Interviewer: What surface of the target does the binder cover?

Designer: Mostly the strands of small ribosomal subunit protein bS6 from Spirochaetota, along with an adjoining loop and the chain's end. No binding has been measured; every structure and effect here is a computed prediction.

Interviewer: The target sequence is: MTKYEMMIVFDEDELAFDQCKEFLYTTLKNSDVKITEEKDMGMKDLAYEINRKKRGHYYLLNIEADSKKLLDVQKLFKISKCVLRYINLNAEE

The starting binder is: MEEKKKELLRYEVEDKERKLYFEIIIYEKGGKYYLYVAIFDEKKKLLKEKSYRSKTKNVIMVLEFAFGRLDLSKKNFDEALEKLIKALQ

The two are predicted to dock like this:
Amino acid sequence: MTKYEMMIVFDEDELAFDQCKEFLYTTLKNSDVKITEEKDMGMKDLAYEINRKKRGHYYLLNIEADSKKLLDVQKLFKISKCVLRYINLNAEE
Amino acid sequence: MEEKKKELLRYEVEDKERKLYFEIIIYEKGGKYYLYVAIFDEKKKLLKEKSYRSKTKNVIMVLEFAFGRLDLSKKNFDEALEKLIKALQ
């Protein structure tokens, strides 16, 4: 189990925020990802445009996960309509 | 022989509304990107700091993480990105 911080940017034009969160939680649970902290960062202007979108809903997670199973999560994020962007960083101590 | 850090970005910004100062440092060491973020109060006292390591090959994503984590504006991102791109040239 490795500690990560994950930033996810949701596209609320495609699905309501509650639906995007449910997708996130289900996807993480199915891959045995432990959420240790979460913060709703709110709707923000995107750093750069994706699919003609200028805004997205930023959500920050502290997680513990197996790196191999986290790859499966990332594959699902890539094909999801509600995830505009994501990044996982290893937390240094 | 130690691997040397190559500093790619050192960006500092004040948020007068929140009464905070932010520092973002991105450097490369051993083919990986590292991120340091720090938050200071209005008297420049350190409140929080954290370091991260990234396996991504896209350093701009590391900057975007810092932008979102610190709740910084797009203007701040554009300023920091310009500096980062110059350091990569």

I'm worried that R69Q, D71E and L72E in the binder might wreck binding. Should I be?

Designer: Yes, binding is predicted to worsen sharply, with no reliable placement on the target. In the parent sequence, R69 forms a salt bridge with target E5, D71 forms one with target K44, and L72 grazes that lysine. Removing a positive charge and adding a negative one may suit this region poorly.

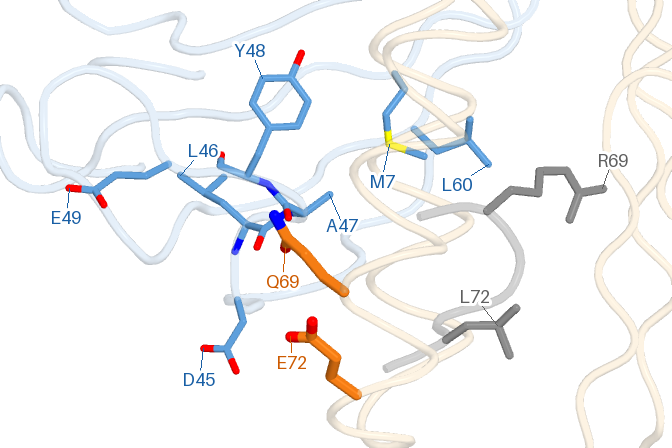
R69Q and L72E are overlaid on the parent's pose near target M7, D45 and L60, with old side chains gray, new ones orange and target residues blue. The close-ups each come from a single predicted structure, whose polar contacts are dashed; the text goes by what most predictions agree on, which may be fewer bonds.

Interviewer: Is binding enhanced by E64F, F65E and G68A?

Designer: No, predicted binding is greatly diminished, and the pose becomes uncertain. All lie on the binder's first helix. Phenylalanine cannot replace E64's salt bridge to target R85 or its hydrogen bond to target Y58. Glutamate brings charge to where F65 rests against target M7, L60, I87 and L89, a likely poor match.

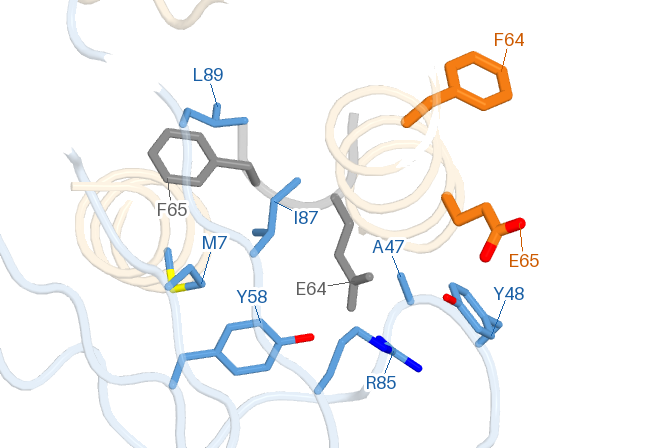
F65E and E64F are overlaid on the parent's pose near target M7, Y58, R85 and I87.

Interviewer: Is the interaction likely to be reinforced by Y21D?

Designer: No, it is likely left as is. Neither side chain, on the binder's second strand, makes lasting contact with the target. The parent sequence stays.

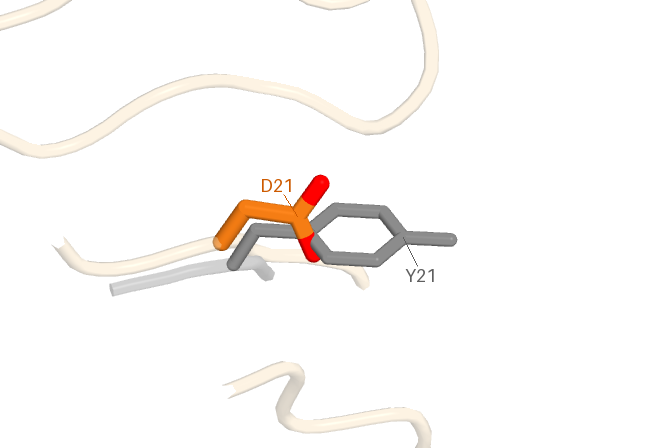
Y21D is shown with no target residue close enough to draw.

Interviewer: Should I worry that F65L, F67Q and K74R might wreck binding?

Designer: Yes, it is predicted to be much worse, without a dependable pose. F67 has no stable target contact, and K74 only brushes target L46 and A47. That makes F65L my suspect, since leucine may cover the hydrophobic patch less fully than a ring.

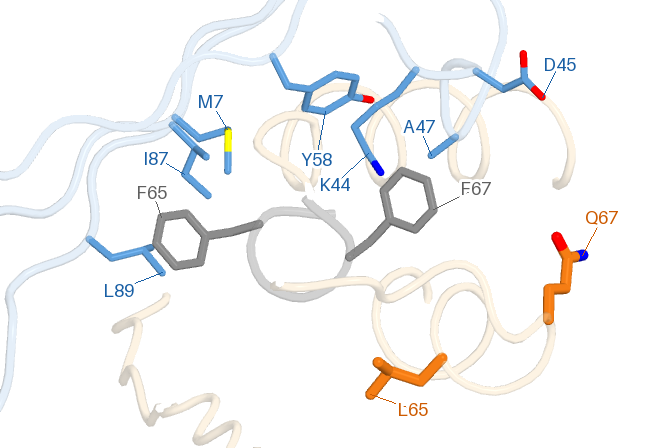
F65L and F67Q are overlaid on the parent's pose near target M7, K44, I87 and L89.

Interviewer: Do S54P, R69E and L72W enhance binding?

Designer: No, predicted binding falls steeply, and the complex is poorly defined. R69E puts an acid beside target E5. Proline could distort the binder's fourth strand near target L89, and tryptophan adds bulk near target K44. Any could be responsible.

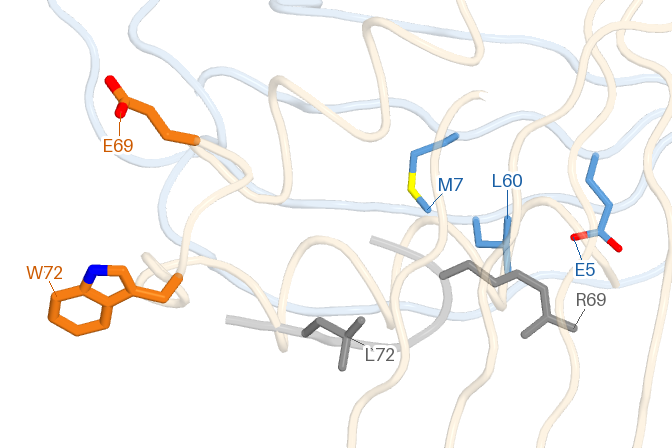
R69E and L72W are overlaid on the parent's pose near target E5, M7 and L60.

Interviewer: Are Y52L, V62M and F65S likely to reinforce the interaction?

Designer: No, it is likely badly undermined, leaving no trustworthy pose. Y52, on the fourth strand, hydrogen-bonds to target E5 and lies against target L89, while V62 only skims target I87. Losing both aromatic rings probably leaves too little to cover the target's strands.

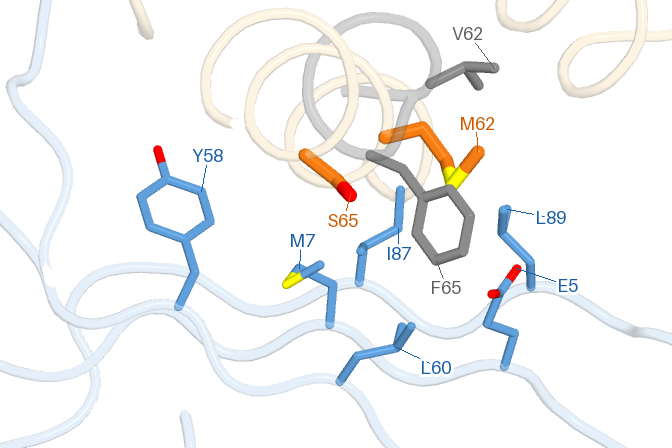
F65S and V62M are shown near target E5, M7, I87 and L89.

Interviewer: I'm worried about F65L, R69L and F77Y. Should I be?

Designer: Yes, predicted binding is far weaker and the placement unreliable. F65 shrinks, R69 loses the charge that pairs with target E5, and F77, on the second helix, gains a hydroxyl near target A47. F65L recurs with different companions, which strengthens my suspicion without isolating it.

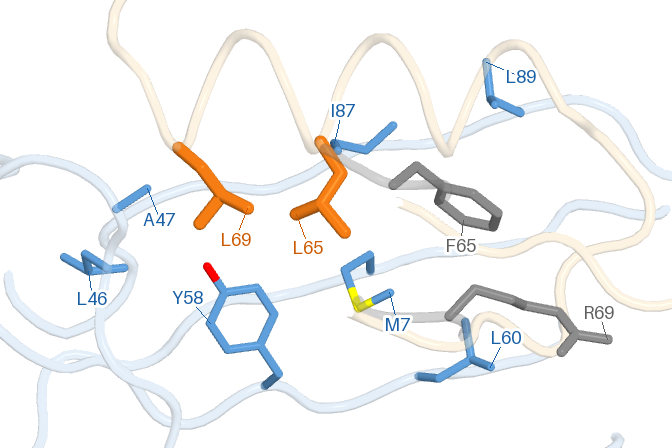
F65L and R69L are shown near target M7, L60, I87 and L89.

Interviewer: Is binding enhanced by Y52H, R53E and E64D?

Designer: No, it is predicted to drop heavily, with no clear pose. Histidine may not reach target E5 as Y52 does. R53E turns a salt bridge with target E92 into possible repulsion. Aspartate keeps E64's charge but may fall short of target Y58 and R85.

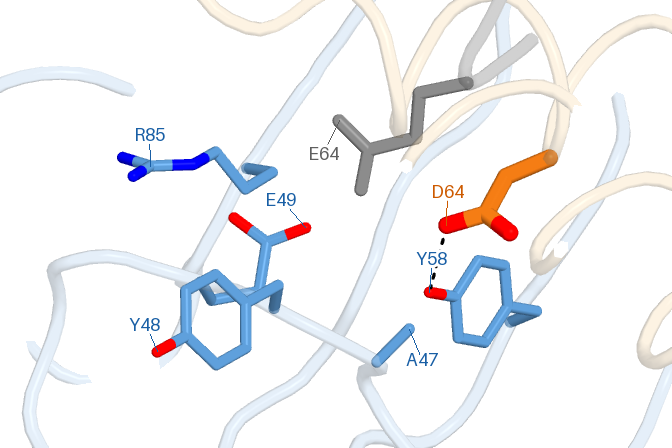
E64D is shown near target Y48, Y58 and R85.

Interviewer: Would F65K, R69L and D71E reinforce the interaction?

Designer: No, they likely undermine it severely, and the binder finds no convincing position. Lysine at 65 would bring charge onto the hydrophobic patch, probably at a cost. R69L also removes the pairing with target E5, and D71E lengthens the partner of target K44.

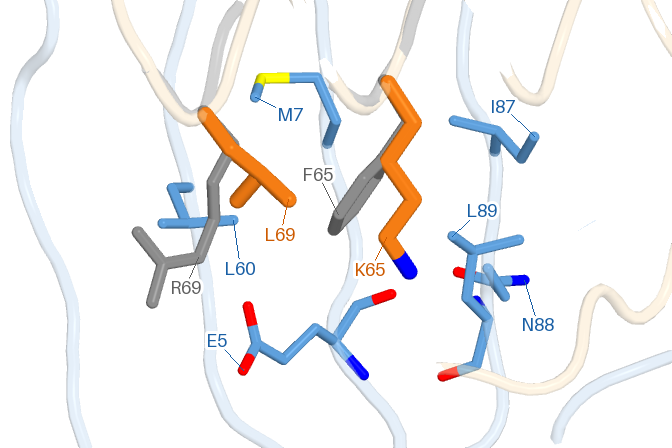
F65K and R69L are overlaid on the parent's pose near target E5, M7, L60 and I87.

Interviewer: Might L35F, R53L and K74R wreck binding?

Designer: Yes, a large loss is predicted, with an uncertain pose. L35 and K74 hardly reach the target, whereas R53 bonds backbone to backbone with target N90 and pairs with target E92. Leucine could keep the backbone bond but not the salt bridge, a plausible cause.

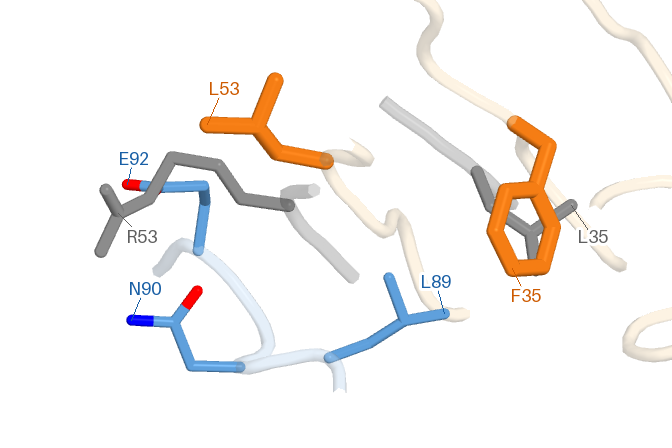
R53L and L35F are shown near target L89, N90 and E92.

Interviewer: Does the design with E42K, S51R and G68A bind better?

Designer: Yes, predicted binding is enhanced, and this becomes the parent sequence. Loop position 42 stays clear of the target. R51 keeps serine's backbone hydrogen bond to target E92, and its charge may suit that acidic tail. A68, like glycine, only grazes the target around M7. Elsewhere, binder S54, T56 and M61 gain packing on target L89, I87 and R85 respectively, while F65 loses target L60 and I87. No single substitution can take the credit.

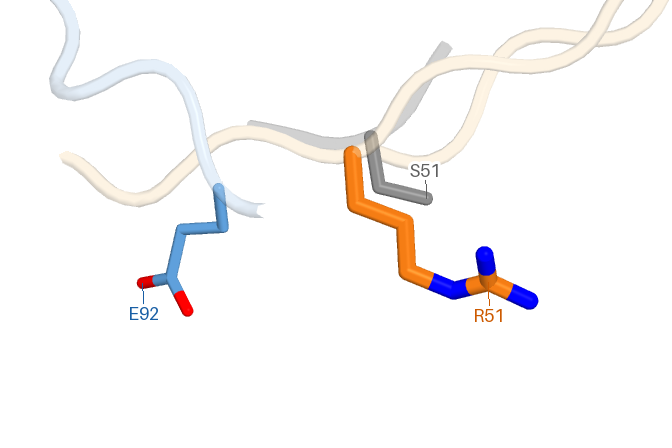
S51R is shown beside target E92.

Interviewer: Is F67Y likely to reinforce the interaction?

Designer: Yes, it is likely reinforced, and the substitution is carried forward. Phenylalanine here has no lasting contact, but tyrosine lies against target K44, A47 and Y58 and hydrogen-bonds to the backbone of target D45. The added hydroxyl probably anchors the ring to that loop. Binder M61 also gains packing on target Y86, and A68 on target M7.

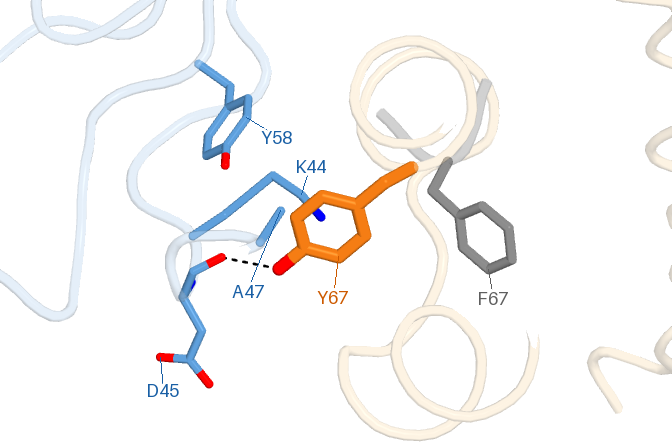
F67Y is shown with target K44, D45, A47 and Y58.

Interviewer: I'm worried M61L, E64F and F77R might wreck binding. Should I be?

Designer: Yes, it is predicted to worsen greatly, with no dependable pose. M61 lies along target R85, Y86 and I87, and F77 against target A47, so both packing sites change. E64F again removes the polar bonds to target Y58 and R85, a likely contributor.

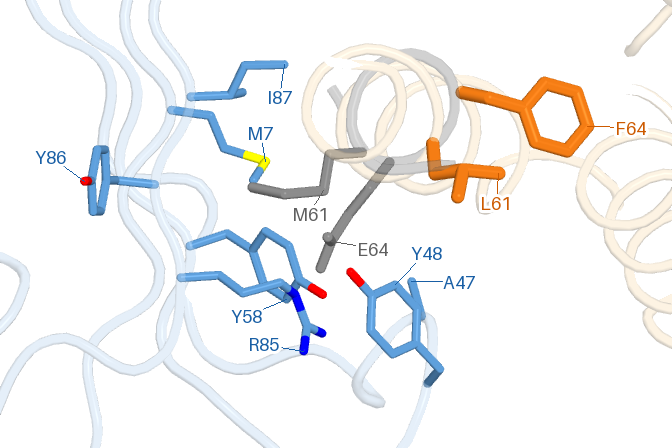
E64F and M61L are overlaid on the parent's pose near target Y58, R85 and I87.

Interviewer: Is binding enhanced by R69Y?

Designer: No, in the prediction it is essentially unaltered, so the parent sequence stays. Tyrosine keeps the packing on target L60 but gives up the salt bridge with target E5, and binder S54 loses target L89. That bridge appears dispensable, at least with a ring in its place, so its loss alone may not explain the earlier setbacks.

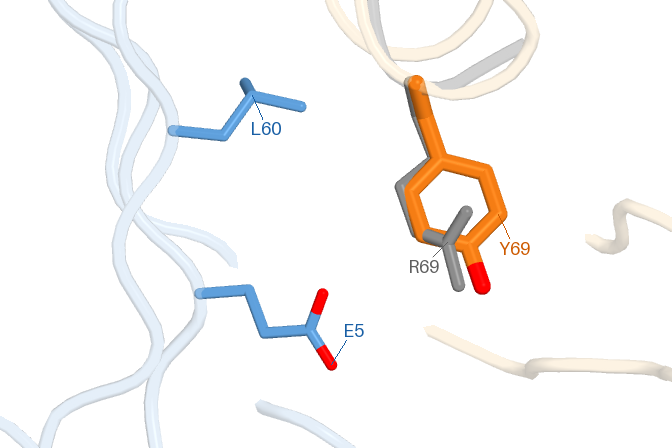
R69Y is shown with target E5 and L60.

Interviewer: Are R51V, M61S and E64F likely to reinforce the interaction?

Designer: No, it is likely much weakened, and the pose is unresolved. Valine removes R51's charge near target E92, and serine offers little of M61's packing. E64F accompanies another large loss, suggesting that the glutamate matters, though it is never changed alone.

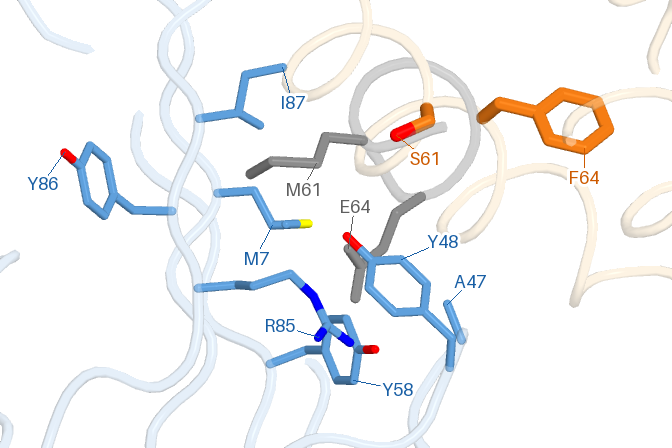
E64F and M61S are overlaid on the parent's pose near target Y58, R85 and Y86.

Interviewer: Should I fear that L35M, K50I and M61K might wreck binding?

Designer: No, they seem to leave predicted binding alone, and the parent sequence is retained. M35 loses leucine's light touch on target L89. I50 trades a salt bridge with target E5 for packing on target E93, and K61 still lies against target R85 and I87. Binder K48 gains a salt bridge with target E93 as R53 loses its own with target E92, so the changes may offset each other. That R53 bridge is apparently not always required.

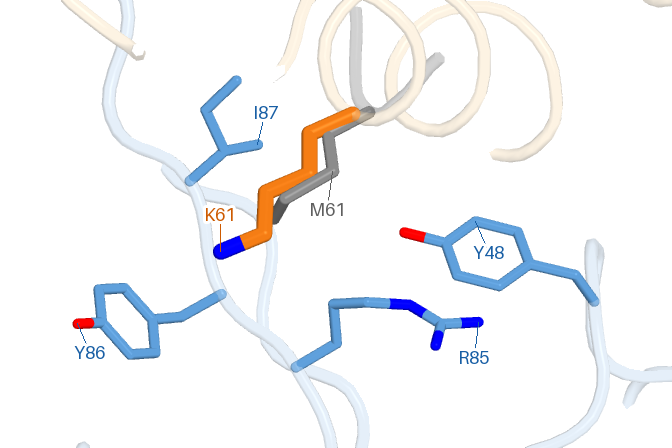
M61K is shown near target R85, Y86 and I87.

Interviewer: Is binding enhanced by M61D, A68G and R69Y?

Designer: Yes, it is predicted to be enhanced, and all are kept. D61 exchanges methionine's packing for a salt bridge with target R85. The restored G68 touches target M7 more lightly, and Y69 rests on target L60 without arginine's bridge. Binder E64 gains a hydrogen bond to target Y48 and F65 regains target L60, while S54, T56 and E64 lose some packing. Since R69Y alone changes little, the new charge pair is a plausible source of the gain, but the glycine may contribute too.

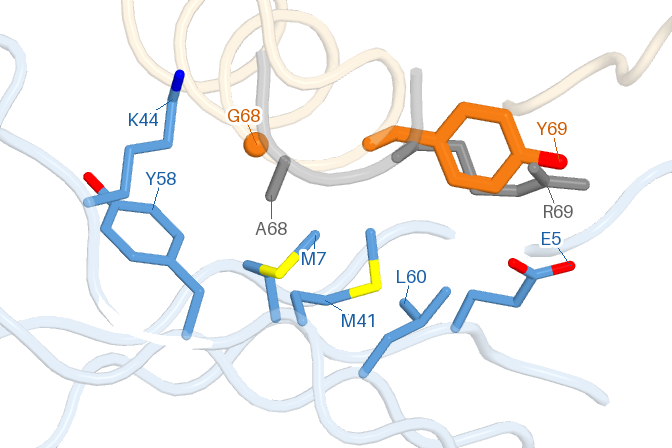
A68G and R69Y are shown near target E5, M7, Y58 and L60.

Interviewer: Which design is best overall?

Designer: That last one, carrying E42K, S51R, M61D, F67Y and R69Y. It is predicted to bind far better than the starting binder, with a well-defined interface.

Its sequence is: MEEKKKELLRYEVEDKERKLYFEIIIYEKGGKYYLYVAIFDKKKKLLKEKRYRSKTKNVIDVLEFAYGYLDLSKKNFDEALEKLIKALQ

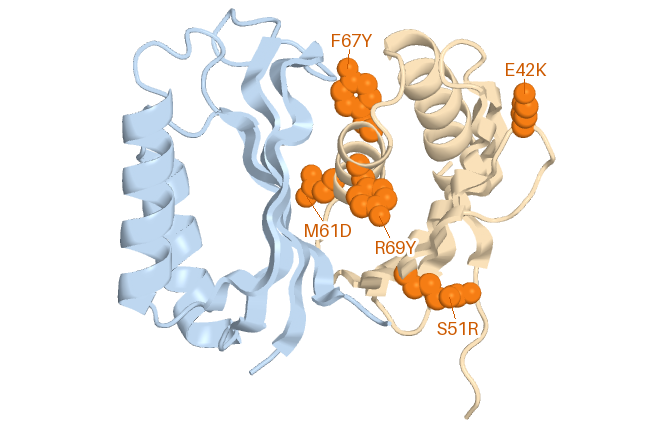
The final complex has the target in pale blue, the binder in pale orange and side chains that differ from the start as orange spheres.

Interviewer: What does this target want from a binder?

Designer: The predictions favor a helix with F65 over the hydrophobic patch of target M7, L60, I87 and L89, and acids at 61 and 64 facing target R85. Tyrosine at 67, bonded to the backbone of target D45, is the one gain traced to a single substitution. Position 68 works with glycine or alanine and 69 with arginine or tyrosine, while D71 pairs with target K44 and F77 covers target A47.

On the binder's fourth strand, they favor backbone pairing with target N90 and E92, Y52 bonded to target E5, and arginines at 51 and 53 beside the target's acidic tail. They argue against replacing F65 or E64, and more tentatively Y52 or R53, although those losses all come from combined substitutions.